Q: What is the target?

A: It is the sulfur carrier subunit of molybdopterin synthase from Oceanospirillales. The site spans a stretch from I14 to K28 and a mostly helical segment from E32 to M42.

Q: The binder is an antibody Fv, with residues numbered sequentially along each chain.

Target: MINVLFFARLKDQIGQAELSLDNEFAGKTVAELQQVLIVQGMVALQDRSIRIALNQNFCEPDAVIKGGDEIAFMPPVTGG

Starting design: VH: EVQLVESGGGVVQPGGSLRLSCAVSGFTVSDNNMHWVRQAPGKGLDWVSLISSNGGNTYYADSVKGRFTISRDSSKNSLYLQMNSLRTEDTALYYCAKLLVISKLQISGVLAIWGQGTMVTVSS VL: DIQMTQSPSSLSASVGDRVTITCRASQSIGLNLNWYQQKPGKAPKLLIYVANILKSGVPSRFSGSGSGTDFTLTISSLQPEDFATYYCQQGYSTSYTFGPGTKVDIK

Computed backbone of the complex, before any changes:
């Protein structure tokens, strides 16, 4: 399983704090996952100020997801 | 294992009726958006109908509106297409199909799992 | 309804060739474009969804690109098992319209 976490106001905007994914996304990039979530209606993820962490380390959009990974989406907490 | 098996096709005269079935295994039919898509012999793919998982809302292509009815039966884990007032242009292989689902997310419009189809021939 | 067109309607190619198929929507559909492969006597198989995301199990020689109204499917090095008909399909709104298909034949 792959776990996706939505922090701070993303939790409220999306309506859930987390999402578990199956192996369809193993081998795909963080950018590809983000694209699917946006198309599915999580439009809050379009905000360019959102940071992404893969297994608690900030990552580039081309980082590859593996089974068991955790991806966190985090907005700027302090407004800037 | 996810499997979709269509049945109920056959030969019918114009104006006649047929009821197609899609037996679903490996998932619950009522928890998923389910589609019918058809393909006339030697022709392309033609979307027919959708029943949504939430609320059971139904949608139809203009060419079949008023003549076809999509439905499901959770107790039999099956999808149905009631086809009335059939025309020769309804002759096709009819597929049932299921959306790509990633955990609890159904990816709208993306048809990932298809049956093998059941043939409907409308001729006099 | 959103009309979908494909080009070319058919092509002949050899194993190892690079193949490019285009798809156009009659209005912007954003990234909501899917590609399917169909071999004779078989159900369609999803290759690419959301314009450019490869379905699990599909070989990496397949790729998709485009947004808005113009989209492309590319096969970087055609293999014997890739001779099939390819359909684009808009996933934006109901009627979920398919393109007319592109047949890829052995040269």
């Amino acid at each position: 399983m792959i776990n996706v976490l939505f922090f701070a106001r993303l939790k409220d905007q999306i309506g859930q704090a987390e999402l578990s994914l199956d192996n369809e996304f193993a081998g795909k990039t963080v950018a590809e996952l983000q694209q699917v979530l946006i198309v599915q209606g999580m439009v809050a993820l379009q905000d360019r100020s959102i940071r992404i962490a893969l297994n608690q380390n900030f990552c580039e959009p081309d980082a590859v997801i593996k089974g068991g990974d955790e991806i966190a989406f985090m907005p700027p907490v302090t407004g800037g | 294992e996810v499997q979709l098996v269509e049945s109920g096709g056959g030969v019918v005269q114009p104006g006649g009726s047929l009821r197609l079935s899609c037996a679903v295994s490996g998932f619950t039919v009522s928890d998923n958006n389910m589609h019918w898509v058809r393909q006339a012999p030697g022709k392309g793919l033609d979307w027919v109908s959708l029943i949504s998982s939430n609320g059971g809302n139904t949608y139809y292509a203009d060419s079949v509106k008023g003549r076809f009815t999509i439905s499901r039966d959770s107790s039999k884990n099956s999808l149905y297409l009631q086809m009335n007032s059939l025309r020769t242009e309804d002759t096709a292989l009819y597929y049932c199909a299921k959306l790509l689902v990633i955990s609890k997310l159904q990816i709208s419009g993306v048809l990932a799992i298809w049956g093998q189809g059941t043939m409907v021939t409308v001729s006099s | 309804d959103i009309q979908m067109t494909q080009s070319p309607s058919s092509l002949s190619a050899s194993v190892g060739d690079r193949v490019t198929i285009t798809c156009r929507a009659s209005q912007s559909i954003g990234l909501n474009l899917n590609w399917y492969q169909q071999k004779p006597g078989k159900a369609p198989k999803l290759l690419i969804y959301v314009a450019n995301i490869l379905k699990s199990g599909v070989p990496s020689r397949f790729s998709g690109s485009g947004s808005g109204t113009d989209f492309t499917l590319t096969i970087s090095s055609l293999q014997p098992e890739d001779f099939a008909t390819y359909y684009c399909q808009q996933g934006y709104s109901t009627s979920y319209t398919f393109g007319p298909g592109t047949k890829v034949d052995i040269k």

How do they meet?

A: Heavy CDR-H3 lies against target L19, L21, F25, Q40 and M42, while the light chain, chiefly CDR-L2, meets E24, K28, Q35 and V39. All structures and outcomes here are a structural model's predictions, plausible but untested by experiment. Each variant is compared with the parent sequence, the best design so far.

Q: What happens with light Y to H at position 49 and L to E at position 54?

A: Predicted binding is reduced. In the parent sequence, framework residue Y49 packs against and hydrogen bonds to target E24, and the backbone of L54 in CDR-L2 bonds to target K28. The variant cannot be placed reliably, so its contacts are unknown and either replacement could be responsible.

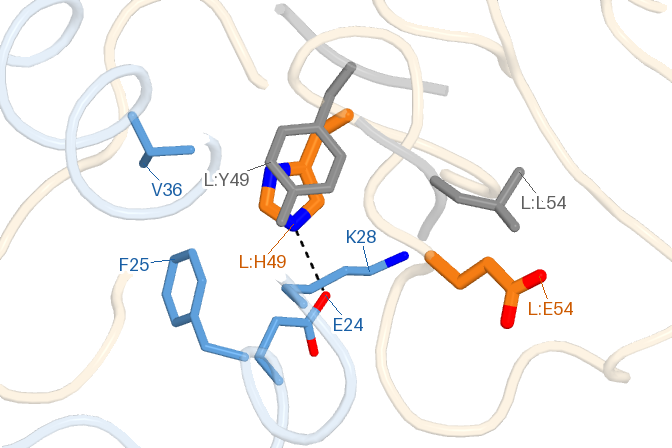
Light Y to H at position 49 and L to E at position 54 near target E24 and K28, with old side chains gray, new ones orange and target residues blue. Here and below, any dashes link polar atoms that lie close in one sampled model; the text follows the consensus of the predictions, so the two can differ.

Q: And heavy S to T at position 108 with V to I at position 110?

A: This pair in CDR-H3 improves predicted binding. S108 made a backbone hydrogen bond to target Q40, and V110 had no steady contact. Now T108 packs against Q40 and I110 grazes it, although heavy S103 loses its bond to the target S20 backbone. The added methyl groups may fit around Q40 better, but their contributions cannot be separated. This becomes the parent sequence.

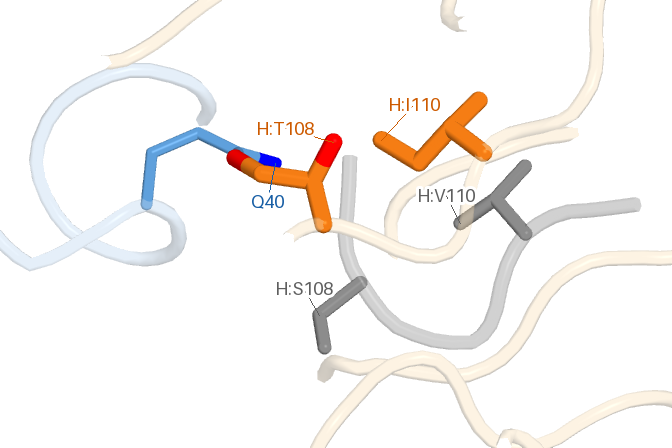
Heavy S to T at position 108 and V to I at position 110, beside target Q40.

Q: What about heavy L to Y at position 100 with light S to N at position 56?

A: Predicted binding is essentially unchanged. In CDR-H3, Y100 rests against target E24 as leucine did. In CDR-L2, S56 hydrogen bonded to target E24 and K28; N56 still bonds to both and also reaches the backbone of N23 and A26. However, light K55 loses its packing and salt bridge with E24, so gains and losses may cancel. The parent sequence stays.

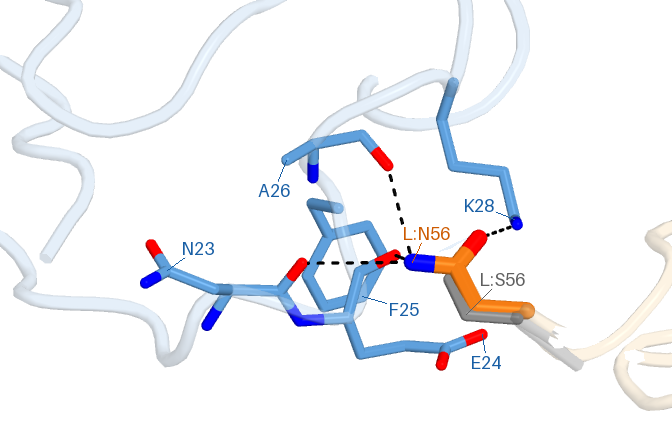
Light S to N at position 56, with target N23, E24, A26 and K28.

Q: How does light Y to R at position 49 fare?

A: Predicted binding is sharply reduced. The tyrosine bonds to target E24 and, in this parent sequence, also packs against F25 and V36. Arginine might pair with glutamate, but no trustworthy pose emerges. A flexible, charged side chain is probably a poor substitute for a ring against that hydrophobic surface.

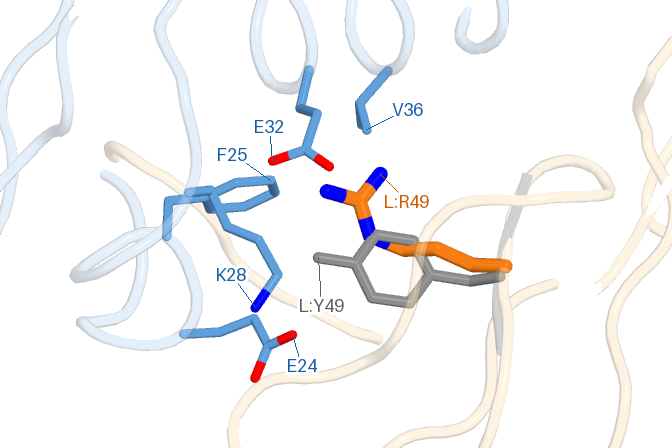
Light Y to R at position 49, overlaid on the parent's pose near target E24, F25 and V36.

Q: And light Y to I at position 49?

A: Predicted binding is reduced, though less than with arginine. Isoleucine makes no steady target contact, and heavy L100 loses its packing against target E24. Heavy S103 gains contacts with target S20 and L21, apparently without compensating. Hydrophobicity alone seems insufficient here: tyrosine also offers reach and a hydroxyl.

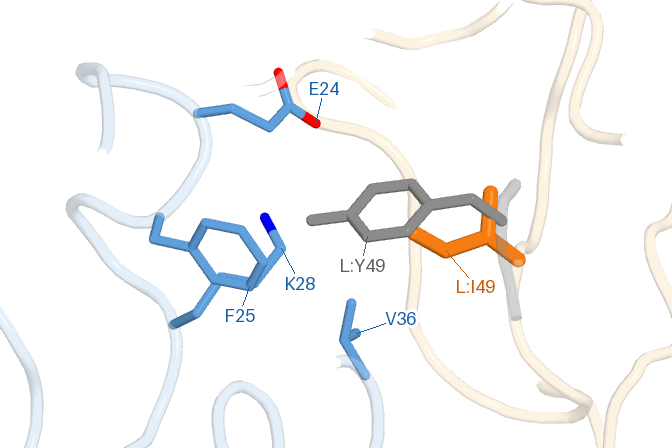
Light Y to I at position 49, with target E24, F25 and V36.

Q: What follows from heavy K to S at position 104 with light I to R at position 53?

A: There is a large reduction in predicted binding. K104 in CDR-H3 had no steady contact, whereas I53 in CDR-L2 packed against target K28 and E32. The new pose is uncertain. Arginine may be too long there or repelled by K28, but the heavy replacement could also matter.

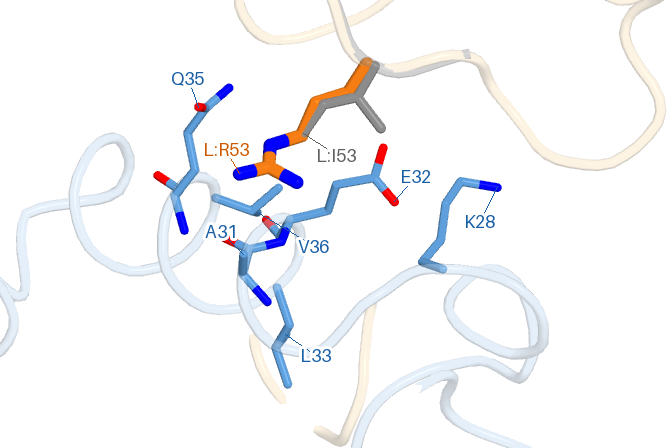
Light I to R at position 53, overlaid on the parent's pose near target K28 and E32.

Q: What about light N to I at position 32 with V to N at position 50?

A: Predicted binding is greatly reduced. N32 in CDR-L1 lay against target V39. V50 in CDR-L2 packed against target Q35, V36 and V39, with a backbone bond to Q35. No dependable pose remains. Putting a polar amide against those valines is plausibly costly, though its effect is not isolated.

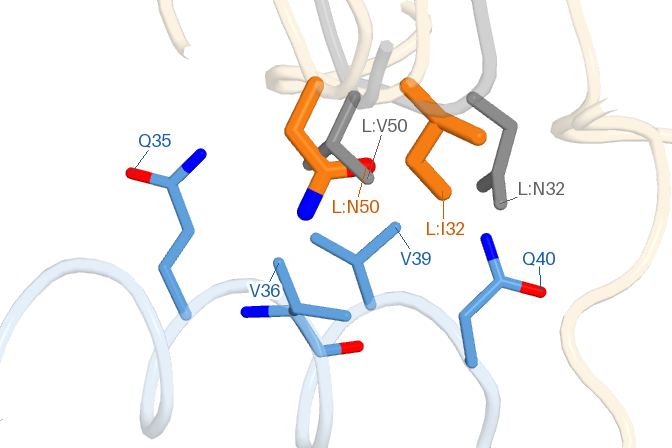
Light N to I at position 32 and V to N at position 50, with target Q35, V36 and V39.

Q: And light N to F at position 32 with S to D at position 56?

A: Predicted binding is much reduced, and the complex cannot be modelled with confidence. Phenylalanine may crowd target V39, which N32 touched. Aspartate puts a negative charge where S56 bonded to target E24, and unlike serine or asparagine, its side chain normally cannot donate a hydrogen bond. Either could explain the loss.

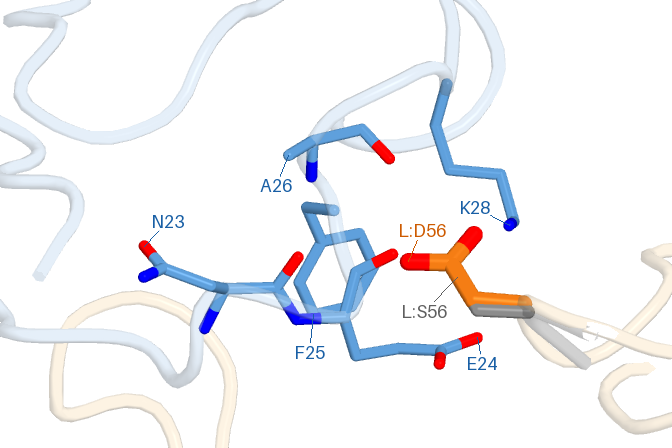
Light S to D at position 56, overlaid on the parent's pose near target E24 and K28.

Q: What does light I to F at position 53 do?

A: It strongly reduces predicted binding. Isoleucine fitted against target K28 and E32, while phenylalanine yields no reliable pose. Together with the arginine variant, this suggests limited room for a larger side chain, even a hydrophobic one.

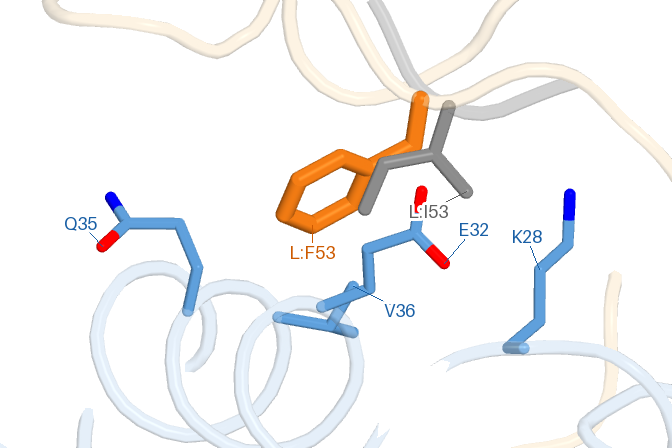
Light I to F at position 53, with target K28 and E32.

Q: How about heavy Q to V at position 106 with light K to S at position 55?

A: Predicted binding is reduced by a wide margin. Q106 in CDR-H3 packed against target Q40 and bonded to its backbone, and K55 in CDR-L2 formed a salt bridge with target E24. The new pose is unclear, but valine lacks the amide and serine lacks the charge. The salt bridge disappeared earlier with no net cost, so its loss alone may not explain this.

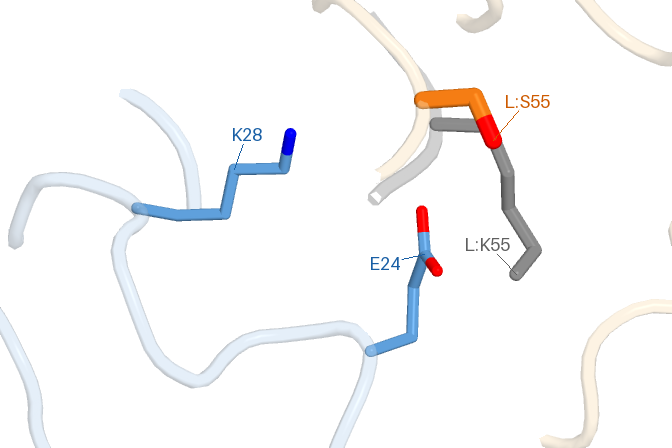
Light K to S at position 55, with target E24 and K28.

Q: What happens with heavy L to A at position 105?

A: Predicted binding is improved. This CDR-H3 leucine only brushed target I14 in the parent sequence, and alanine has no steady contact. The contacts do not explain the gain; perhaps shedding underused bulk lets the loop settle. This variant is the new parent sequence.

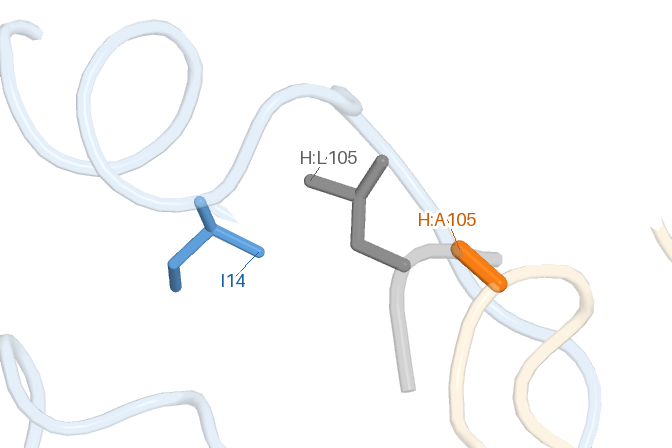
Heavy L to A at position 105, near target I14.

Q: And heavy I to V at position 110 with L to F at position 111?

A: Together they reduce predicted binding steeply. I110 grazed target Q40 and L111 had no steady contact; neither new residue engages the target. Heavy Q106 and T108 also lose their packing against Q40, and light Y49 loses contact with target V36. The pair may shift CDR-H3 and disturb its neighbors.

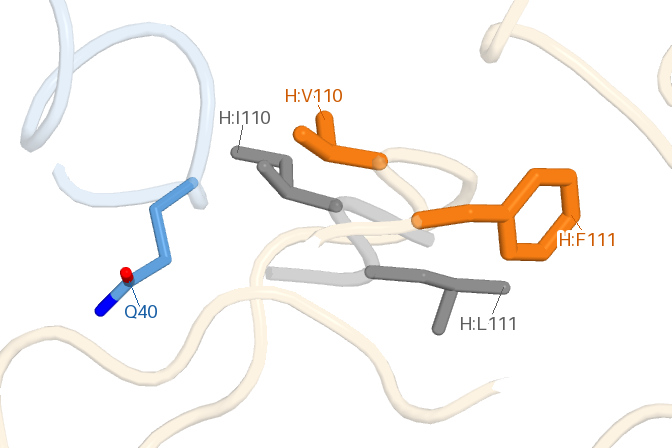
Heavy I to V at position 110 and L to F at position 111, near target Q40.

Q: What about light L to S at position 31 with N to P at position 32?

A: Predicted binding is reduced. In CDR-L1, L31 packed against target Q35 and V39, which the shorter serine hardly reaches. P32 keeps the contact with V39, but light N52 loses its hydrogen bond to Q35. Thinner packing on the helix is a likely cause, although proline may also reshape the loop.

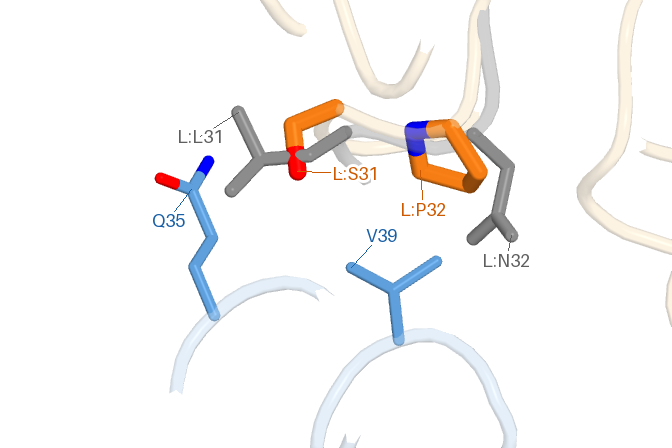
Light L to S at position 31 and N to P at position 32, with target Q35 and V39.

Q: How does heavy I to N at position 110 fare?

A: The reduction in predicted binding is large, with no convincing pose. Isoleucine only lightly touched target Q40, so direct contact explains little. The earlier designs with valine here did have defined poses, which suggests that a hydrophobic side chain helps support CDR-H3.

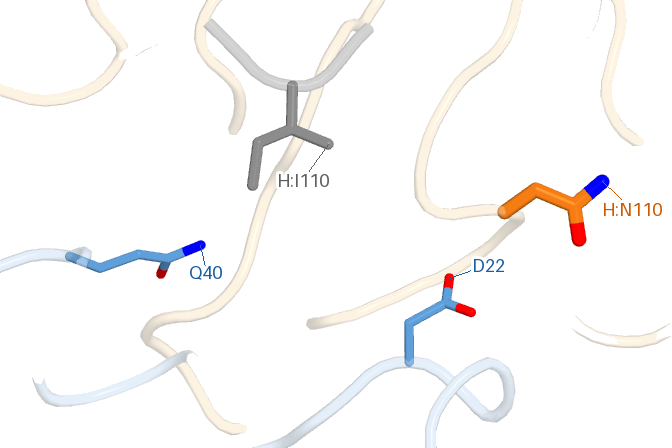
Heavy I to N at position 110, overlaid on the parent's pose near target D22 and Q40.

Q: And heavy I to P at position 102 with S to T at position 103?

A: Predicted binding is improved. In CDR-H3, I102 packed against target L19, L21 and F25, and P102 keeps only L19. S103 grazed L19, while T103 lightly touches target Q16, L19, Q40 and M42.

Nearby, heavy L100 gains packing against target F25, V101 gains L19, and the K104 backbone bonds to Q16. Light V50 and N52 lose their contacts with target Q35. Proline may hold the loop in a shape that suits its neighbors, but neither replacement is tested alone. Both enter the parent sequence.

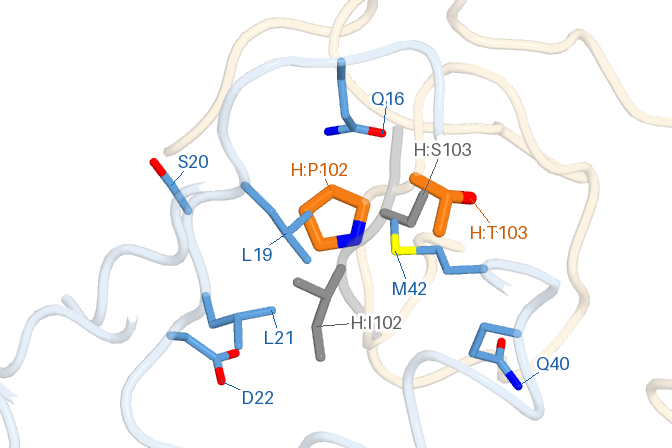
Heavy I to P at position 102 and S to T at position 103, with target Q16, L19, L21 and Q40.

Q: What about heavy V to I at position 101 with light S to P at position 95?

A: This reduces predicted binding. V101 in CDR-H3 packed against target L19, F25 and Q40, and isoleucine trades Q40 for L21. Light I53 gains contact with target E32, but heavy P102 loses L19 and K104 loses Q16. The larger side chain may displace the loop. Light position 95, in CDR-L3, has no steady contact either way, though an indirect effect is possible.

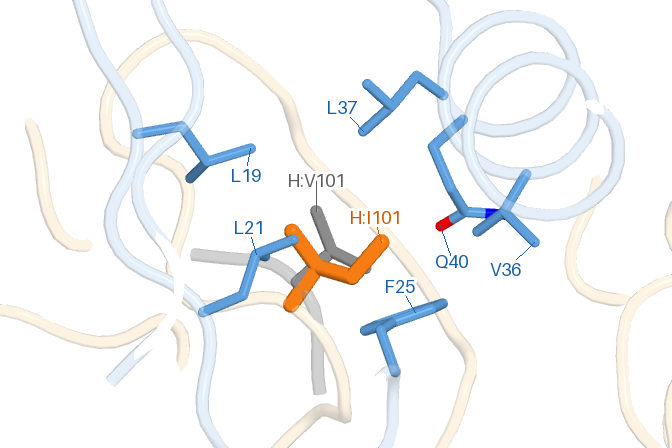
Heavy V to I at position 101, with target L19, L21, F25 and Q40.

Q: Which design is best overall?

A: It is the current parent sequence: VH: EVQLVESGGGVVQPGGSLRLSCAVSGFTVSDNNMHWVRQAPGKGLDWVSLISSNGGNTYYADSVKGRFTISRDSSKNSLYLQMNSLRTEDTALYYCAKLLVPTKAQITGILAIWGQGTMVTVSS VL: DIQMTQSPSSLSASVGDRVTITCRASQSIGLNLNWYQQKPGKAPKLLIYVANILKSGVPSRFSGSGSGTDFTLTISSLQPEDFATYYCQQGYSTSYTFGPGTKVDIK

Its predicted binding is greatly improved over the start, and its interface is modelled with confidence. The light chain is unchanged. Heavy CDR-H3 carries I to P at position 102, S to T at position 103, L to A at position 105, S to T at position 108 and V to I at position 110.

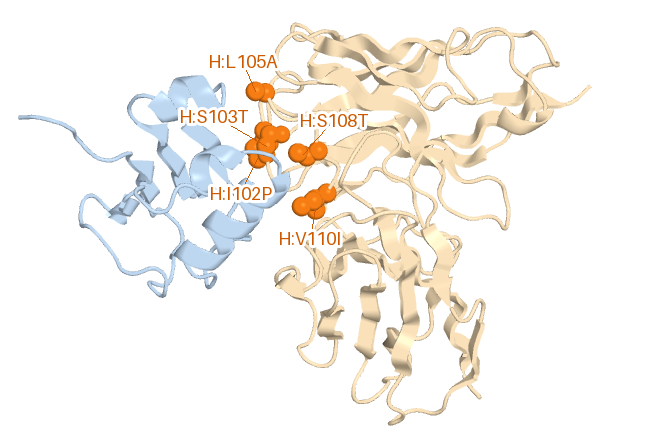
The final complex, with the target pale blue, the binder pale orange and side chains that differ from the start as orange spheres.

Q: What does this target want from a binder?

A: On the light chain, the predictions favor tyrosine at position 49, bonding to target E24 and covering F25 and V36. They favor aliphatic L31 and V50 against the helix around target V39, and a compact I53 against K28. K55 and a neutral hydrogen bond donor at position 56 suit target E24, though that evidence comes from paired replacements.

On the heavy chain, they favor L100, V101 and P102 over the hydrophobic patch of target L19 and F25, and a small residue at position 105. The K104 backbone and Q106 supply hydrogen bonds to target Q16 and the I14 backbone, while T108 and a hydrophobic I110 meet Q40.

The predictions argue against replacing light Y49, enlarging light I53 or making heavy position 110 polar. More tentatively, they disfavor an acid at light position 56, polar residues at light positions 31 and 50, and extra bulk at heavy positions 101 and 111.